Designing a minibinder against a Selenomonadaceae phosphopantetheine attachment site

The binder covered a mostly helical surface of the target, a phosphopantetheine attachment site from Selenomonadaceae, where exposed nonpolar side chains lay among acidic ones and stretches of loop. All structures here were computed, and every effect on binding came from a calculation rather than an experiment.

Target sequence: MDSYKEKVKELIHDIEEYEDFEDDTDLLQKGIMKSLCFMYVVTELEHEYGFTFPEDELDIKNFDTVEHIAKLVKSLVDSK

Starting binder sequence: SISVEGKRRTALQFIKVLRSKAENPEIRRALQRLYDVARRVHNLTRADLIEILDILSDIFDLIEAGDPANNREILAKIAEAAEIVSRRA

Modelled complex:
């Protein structure tokens, strides 16, 4: 779990270099998780871990916190 | 910062996801054509890709708003992205 969170934070920082946030920070409300960040995070997670997000999970509202994103990633990696 | 390869990969994924979200058939066809050309072009510069990603971000927001009045603007933005890709084709 911690390694997935660290990867997610790394990817978000690729786009939003200077934003500070915690694992439970609402990234949508804070304006950190916008379309580019969302698509980059999706793209790079699929590439890094070798899975494809199901279409019903490709909703920006599911990418609201680092913790939630990391749980989605872990679930998909575990079910491969 | 994102590498050039990362930008290209993200742009291609972006186009695919936008097509899957679009309901209007003309927009879906325009996004399919953009994807087909873009996936064959490998010499897009960093500046090209920044411009394309900005346009795709605008298209994302317009599609998510769900207002058919935006369809004309969406098509115009797809054409702008296609122009950039076509310069390198």
């Amino acid at each position: 779990m911690d390694s997935y969170k660290e990867k997610v934070k790394e990817l978000i920082h690729d786009i939003e270099e200077y934003e500070d946030f915690e694992d439970d920070t609402d990234l949508l409300q804070k304006g950190i998780m916008k379309s580019l960040c969302f698509m980059y995070v999706v793209t790079e997670l699929e590439h890094e871990y070798g899975f494809t997000f199901p279409e019903d999970e490709l909703d920006i509202k599911n990418f609201d916190t680092v913790e939630h994103i990391a749980k989605l990633v872990k679930s998909l990696v575990d079910s491969k | 910062s994102i590498s050039v390869e990362g930008k290209r990969r993200t742009a291609l994924q972006f186009i695919k996801v936008l097509r899957s979200k679009a309901e209007n058939p003309e927009i879906r066809r325009a996004l399919q054509r953009l994807y087909d050309v873009a996936r064959r072009v490998h010499n897009l510069t960093r500046a090209d890709l920044i411009e394309i990603l900005d346009i795709l971000s605008d298209i994302f927001d317009l599609i998510e708003a769900g207002d058919p009045a935006n369809n004309r603007e969406i098509l115009a933005k797809i054409a702008e992205a296609a122009e950039i890709v076509s310069r390198r084709a």

In the starting model, the binder's first helix lay across target M39, Y40 and T43, with polar contacts to target E44 and E46 and the backbone of L58. Its third helix met target S35, L36, F38 and I60, and its N-terminal loop reached target D14, I15 and Y40. Mutations below are always in the binder. Each variant was built on, and compared with, the working design, meaning the best one found up to then.

The modeled complex suggested that R72A left binding essentially unchanged from the starting design. This position, in the binder's fourth helix, had no steady contact with the target as either arginine or alanine. The mutation was not kept.

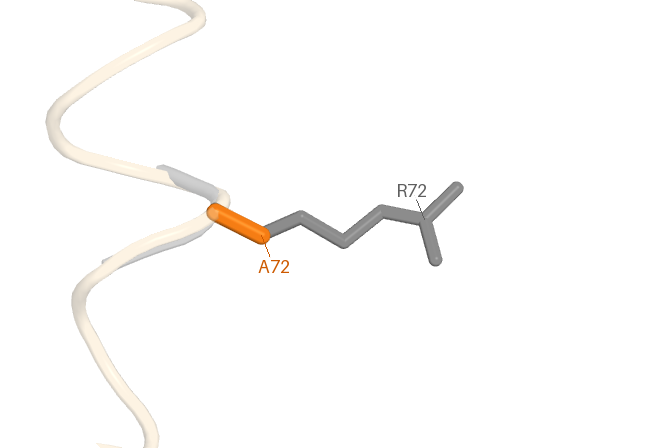
R72A, with no target residue close enough to draw; in the close-ups, old side chains are gray, new ones orange and target residues blue. Dashes in these pictures mark polar contacts in a single prediction; the text counts only contacts that most of the models share.

With I2M/L53W/F60N, a great deal of predicted affinity was lost. Binder I2 had rested on target I15 and Y40, binder L53 on target L36, and binder F60 on target S35, F38 and I60. The variant could not be placed on the target with confidence. Replacing a nonpolar ring with a small amide may have hurt, as may the bulky tryptophan, but their effects could not be separated.

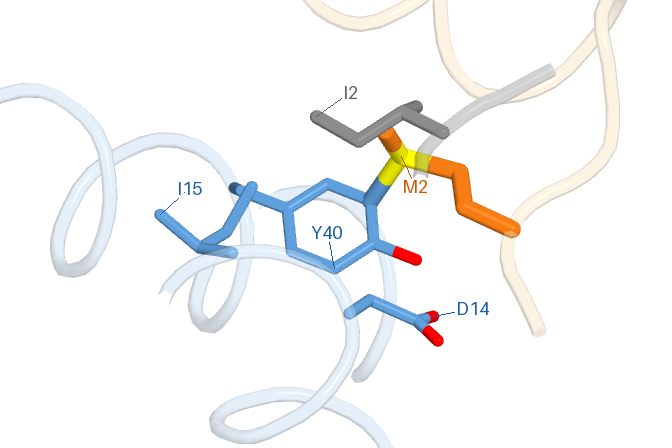
I2M, shown with target D14, I15 and Y40.

According to the prediction, the F14L variant bound far worse than the working design. The phenylalanine, in the binder's first helix, had sat against target S35 and M39, and with leucine no reliable pose emerged. Being nonpolar was evidently not enough here; the shorter, branched side chain may have lacked the necessary reach or shape.

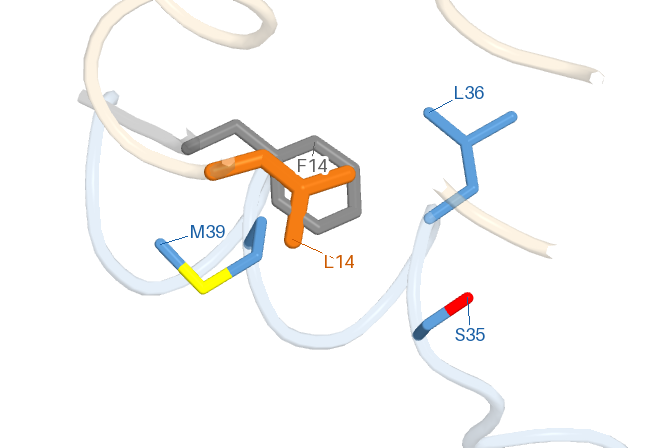
F14L, shown with target S35, L36 and M39.

For S1N/I2Y/G6Y, binding was expected to fall sharply. The new tyrosine at binder position 6 lay against target Y40 and E44, where glycine had only grazed E44. However, the binder's N-terminal loop lost its backbone hydrogen bond to target D14 and its packing on target I15 and Y40. The added bulk may have displaced the loop, though no single mutation could be blamed.

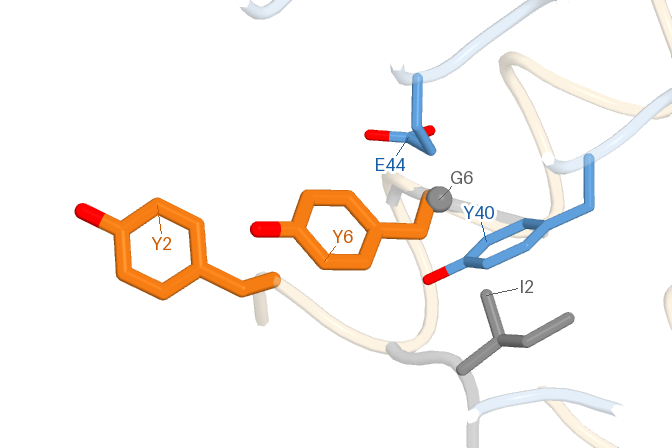
I2Y and G6Y with target Y40 and E44, the old binder laid onto the new pose.

Modeling suggested that R46E tightened binding, and it became the working design. Neither residue at this position in the binder's third helix made steady contact with the target. Elsewhere, binder S1 gained a backbone hydrogen bond to target E17. The local contacts did not explain the improvement, which may have come indirectly, through a change in the binder's own interactions or pose.

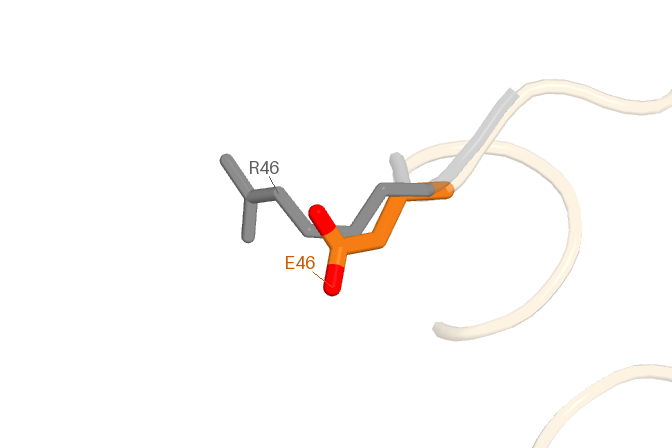
R46E, with no target residue close enough to draw.

As a result of R9K/F60K/D61Q, predicted affinity dropped steeply. Binder R9 had formed a salt bridge with target E44, binder F60 had covered target S35, F38 and I60, and binder D61 had only brushed target S35. No trustworthy complex was obtained. A charged lysine facing nonpolar F38 and I60 was a plausible cause, but it was not tested alone.

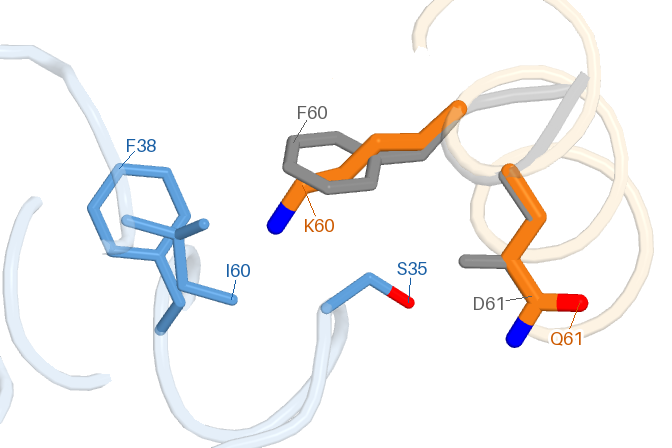
F60K and D61Q with target S35, F38 and I60, the variant laid onto the earlier design's pose.

The Q13R variant was predicted to bind better than the working design. The glutamine, in the binder's first helix, had packed against target M39 and T43 and hydrogen-bonded to target E46. Arginine preserved the packing and turned the hydrogen bond into a salt bridge. Its long aliphatic stem and charged tip probably suited a spot where nonpolar surface bordered an acid. Q13R was carried forward alongside R46E.

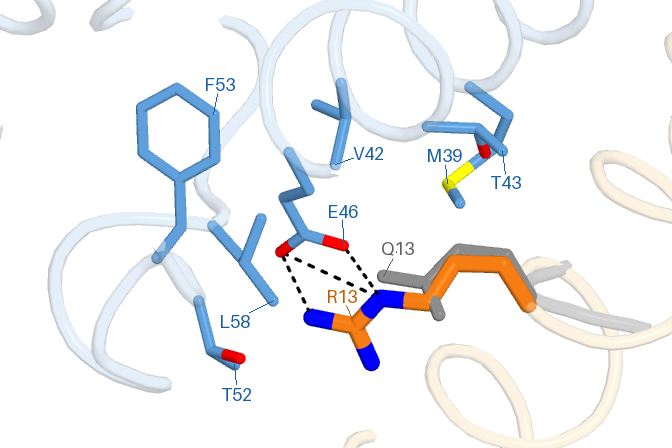
Q13R, shown with target M39, V42, T43, E46, T52, F53 and L58.

With L53E, binding was expected to decrease. The glutamate, in the binder's third helix, still lay against target L36, but binder S1 lost its backbone hydrogen bonds to target D14 and E17. A carboxylate was presumably a poorer partner for leucine than another leucine had been, even though the contact survived. The working design retained L53.

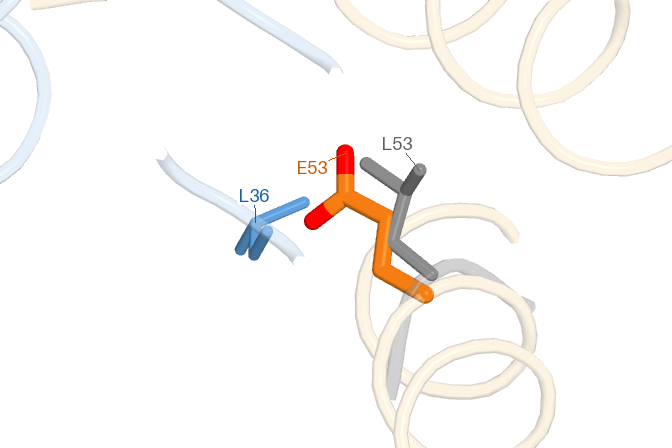
L53E, shown with target L36.

The modeled complex suggested that G6A/V17Y/S57T strengthened binding. Binder V17 had touched only target M39, whereas tyrosine also reached target F38 and L58. Binder T57 settled against target L36, which serine had barely met, and binder A6 only skimmed target Y40 and E44. In addition, binder R13 now packed against target E46, and binder K21 gained a hydrogen bond to the backbone of target E55. Fuller coverage of the nonpolar surface was a likely explanation, though the credit belonged to the set. All three mutations entered the working design.

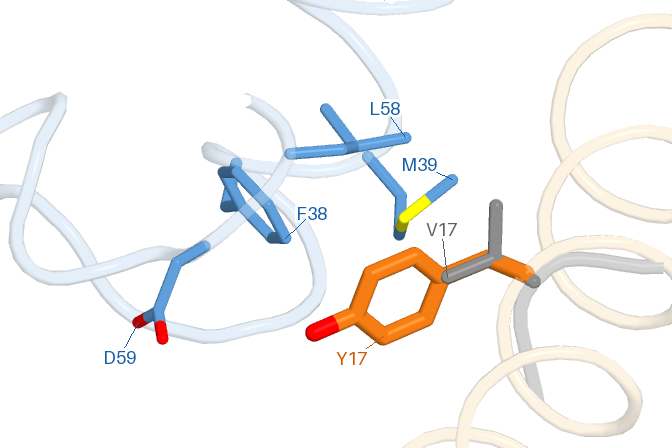
V17Y, shown with target F38, M39, L58 and D59.

With T10E, predicted affinity was neither gained nor lost to any clear degree. Glutamate kept the threonine's packing on target M39 and Y40 and added a hydrogen bond to the backbone of Y40. Binder I2 picked up target D14, while binder S1 lost its bond to target E17. These changes may have offset one another, and T10 stayed.

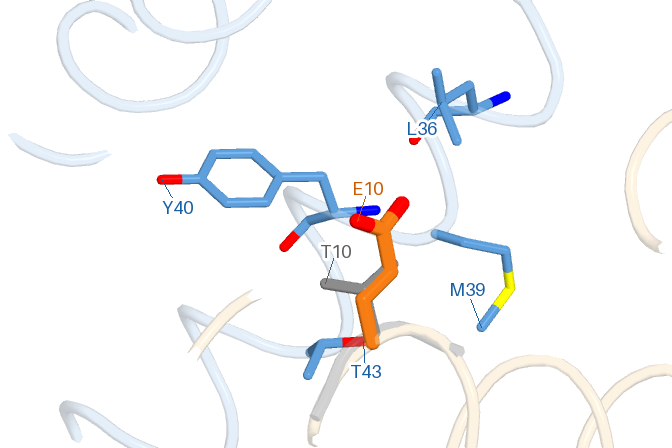
T10E, shown with target L36, M39, Y40 and T43.

According to the prediction, A30E/V37L/E80R bound much like the working design. These positions, in the binder's second and fourth helices, had no lasting contact with the target before or after. The bond from binder S1 to target E17 disappeared without evident cost, and the mutations were set aside.

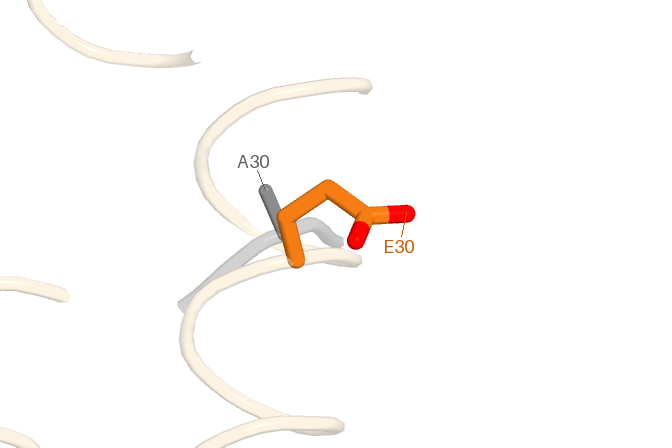
A30E, with no target residue close enough to draw.

For R9Q, binding was expected to stay about level. Binder R9 had paired with target E44 and leaned on target H47, while glutamine only grazed target T43. Binder I2 gained contact with target D14, and binder T57 came away from target L36. The salt bridge thus seemed dispensable, perhaps because water competes well for exposed charges. The working design kept R9.

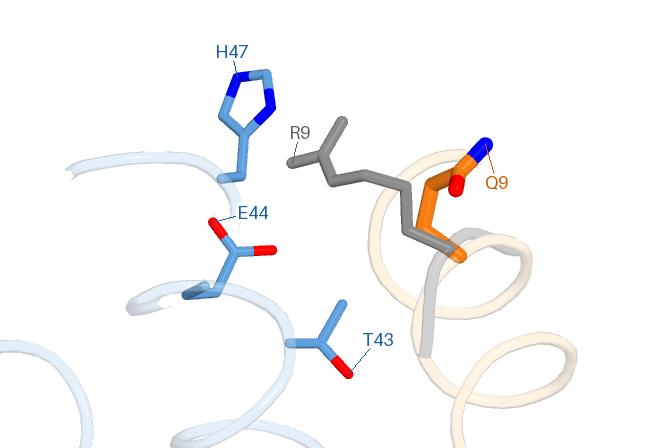
R9Q, shown with target T43, E44 and H47.

The model indicated that F14D greatly loosened binding. The binder's new aspartate had no steady target contact, leaving the phenylalanine's place against target S35 and M39 unfilled. Binder K21 also lost its bond to the backbone of target E55, and binder T57 lost target L36. A short, charged side chain probably could neither reach nor suit the methionine, and the disturbance extended to both contacting helices.

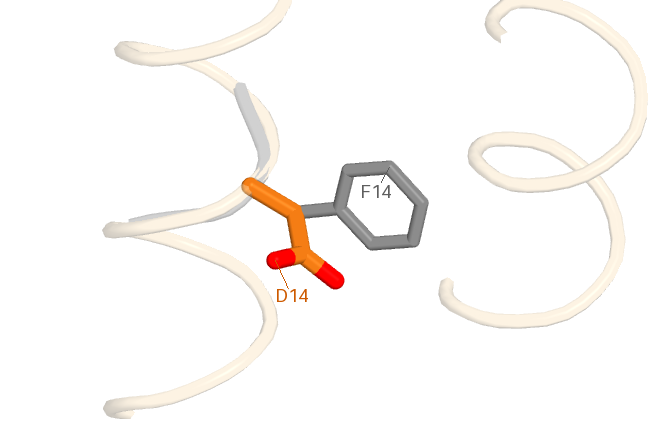
F14D, with the old binder laid onto the new pose and no target residue close enough to draw.

A6P/S20G/E64M brought no clear gain or loss in predicted affinity. Binder positions 6 and 20 remained on the fringe, the former near target Y40 and E44 and the latter near target E55, while position 64 gave up a faint contact with target I60. Binder Y17 gained a hydrogen bond to the backbone of target L58 as binder K21 lost its own to target E55. The variant was not adopted.

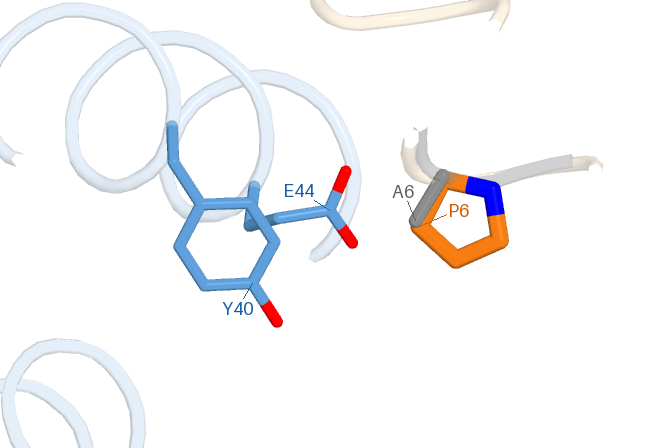
A6P, shown with target Y40 and E44.

The S1Q variant was predicted to bind about as well as the working design. The binder's first residue lost its backbone hydrogen bond to target E17 and only brushed target D14, while binder R13 gained a salt bridge with target E55. The terminal bond, which came and went among similarly performing variants, seemed to matter little. S1 was retained.

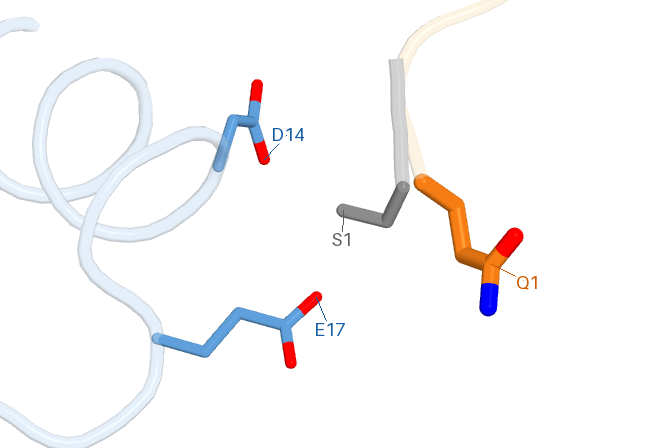
S1Q, shown with target D14 and E17.

With F14M, binding was expected to hold roughly steady. Methionine kept the contact with target M39 but not S35, and binder F60 traded target I60 for M39. Set beside the leucine and aspartate results, this suggested that the position needed a nonpolar side chain with enough reach, which flexible, unbranched methionine could supply without a ring. Leucine, however, had been tested in an earlier design. F14 remained in place.

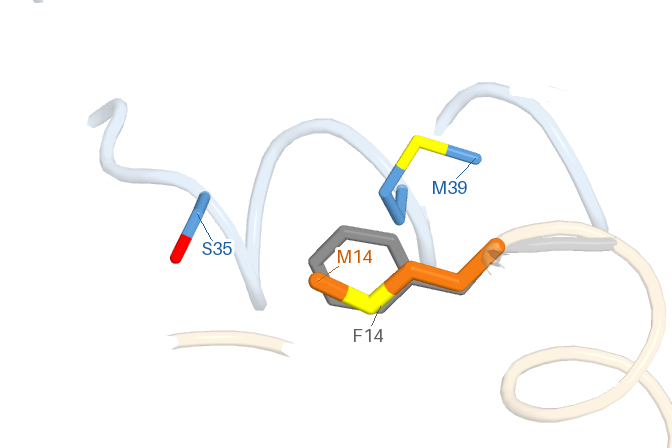
F14M, shown with target S35 and M39.

The modeled complex suggested that E64I made little difference to binding. Like methionine before it, isoleucine at this position in the binder's third helix lost the glutamate's glancing contact with target I60, and binder Y17 again bonded to the backbone of target L58. A nonpolar residue here apparently found nothing to cover, and it was not kept.

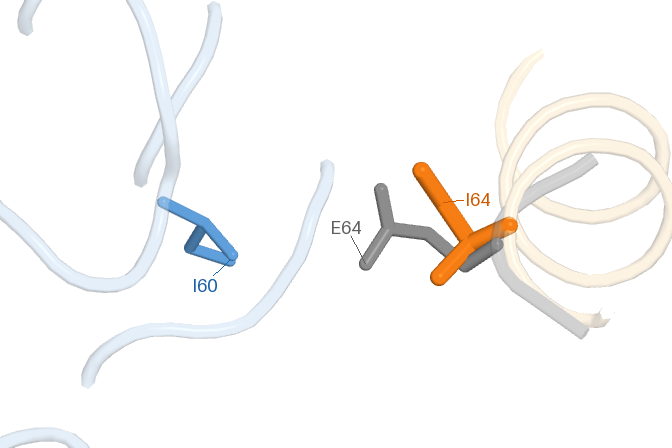
E64I, shown with target I60.

As a result of F14H/Y17M/T57I, much predicted affinity was lost. Binder H14 touched target M39 but not S35, binder M17 held target M39 and L58 but not F38, and binder I57 stayed on target L36. Binder L53 lost target L36, and the bonds from binder S1 and K21 to target E17 and E55 disappeared. A polar histidine at the sensitive position 14 was a reasonable suspect, although the other mutations may have contributed.

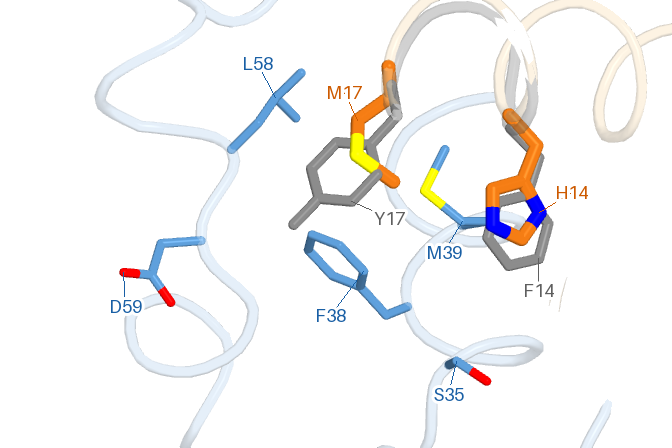
Y17M and F14H, shown with target S35, F38, M39, L58 and D59.

According to the prediction, R13H/Y17L/F60W bound on a par with the working design. Binder H13 kept the packing on target M39 and T43, replacing the salt bridge to target E46 with a hydrogen bond to T43. Binder L17 covered target F38 and M39 but not L58, and binder W60 met the same residues as phenylalanine. Binder I2 gained target D14, while binder S1 and K21 lost their hydrogen bonds to the target. Preserved nonpolar packing may have sustained the interface, although gains could have masked losses. The working design was unchanged.

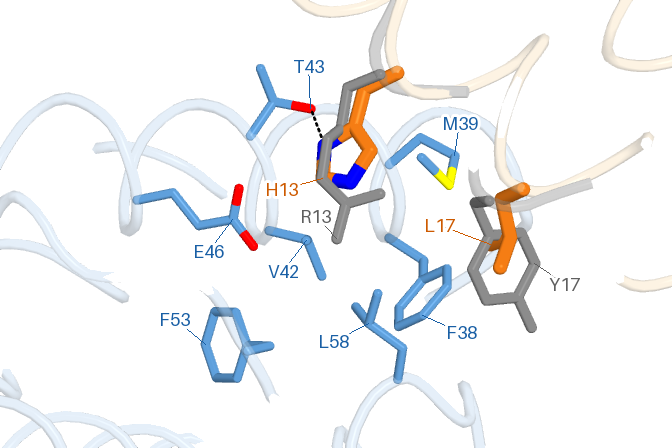
R13H and Y17L, shown with target F38, M39, V42, T43, E46, F53 and L58.

The best design overall carried G6A/Q13R/V17Y/R46E/S57T. It was predicted to bind far better than the starting design, and its interface was modeled with confidence.

Final binder sequence: SISVEAKRRTALRFIKYLRSKAENPEIRRALQRLYDVARRVHNLTEADLIEILDILTDIFDLIEAGDPANNREILAKIAEAAEIVSRRA

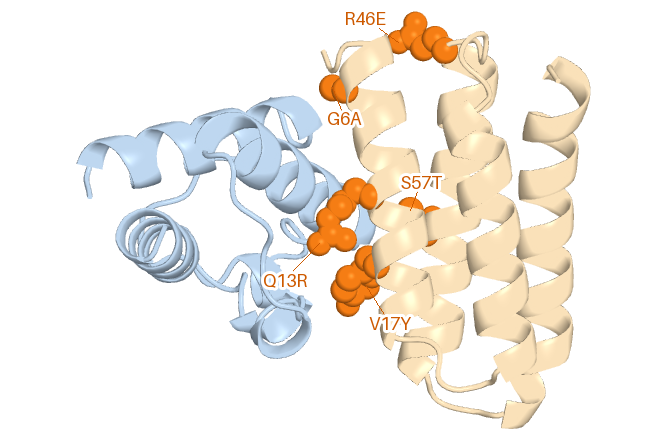
The whole final complex, with the target pale blue, the binder pale orange and the side chains that differ from the start as orange spheres.

The predictions favored a binder that covered target M39 and the neighboring L36 and F38 with well-fitted nonpolar side chains. Binder position 14 had the clearest requirement: phenylalanine or methionine served, whereas leucine and aspartate were very costly. Leucine was preferred to glutamate at binder position 53, against target L36. At binder position 60, facing target F38 and I60, an aromatic ring looked safest, since asparagine and lysine appeared only in combinations that fared badly. Tyrosine at binder position 17 and threonine at 57 extended the packing as part of a favorable set, though leucine at 17 was tolerated in one combination.

Around this center, the predictions favored arginine at binder position 13, paired with target E46, and glutamate over arginine at binder position 46, away from the interface. The salt bridge to target E44 and the terminal hydrogen bond to target E17 appeared optional, and further mutations at the fringe brought no gain. The changes to avoid were short or charged replacements for the central nonpolar residues and, less certainly, added bulk at binder positions 2 and 6 together.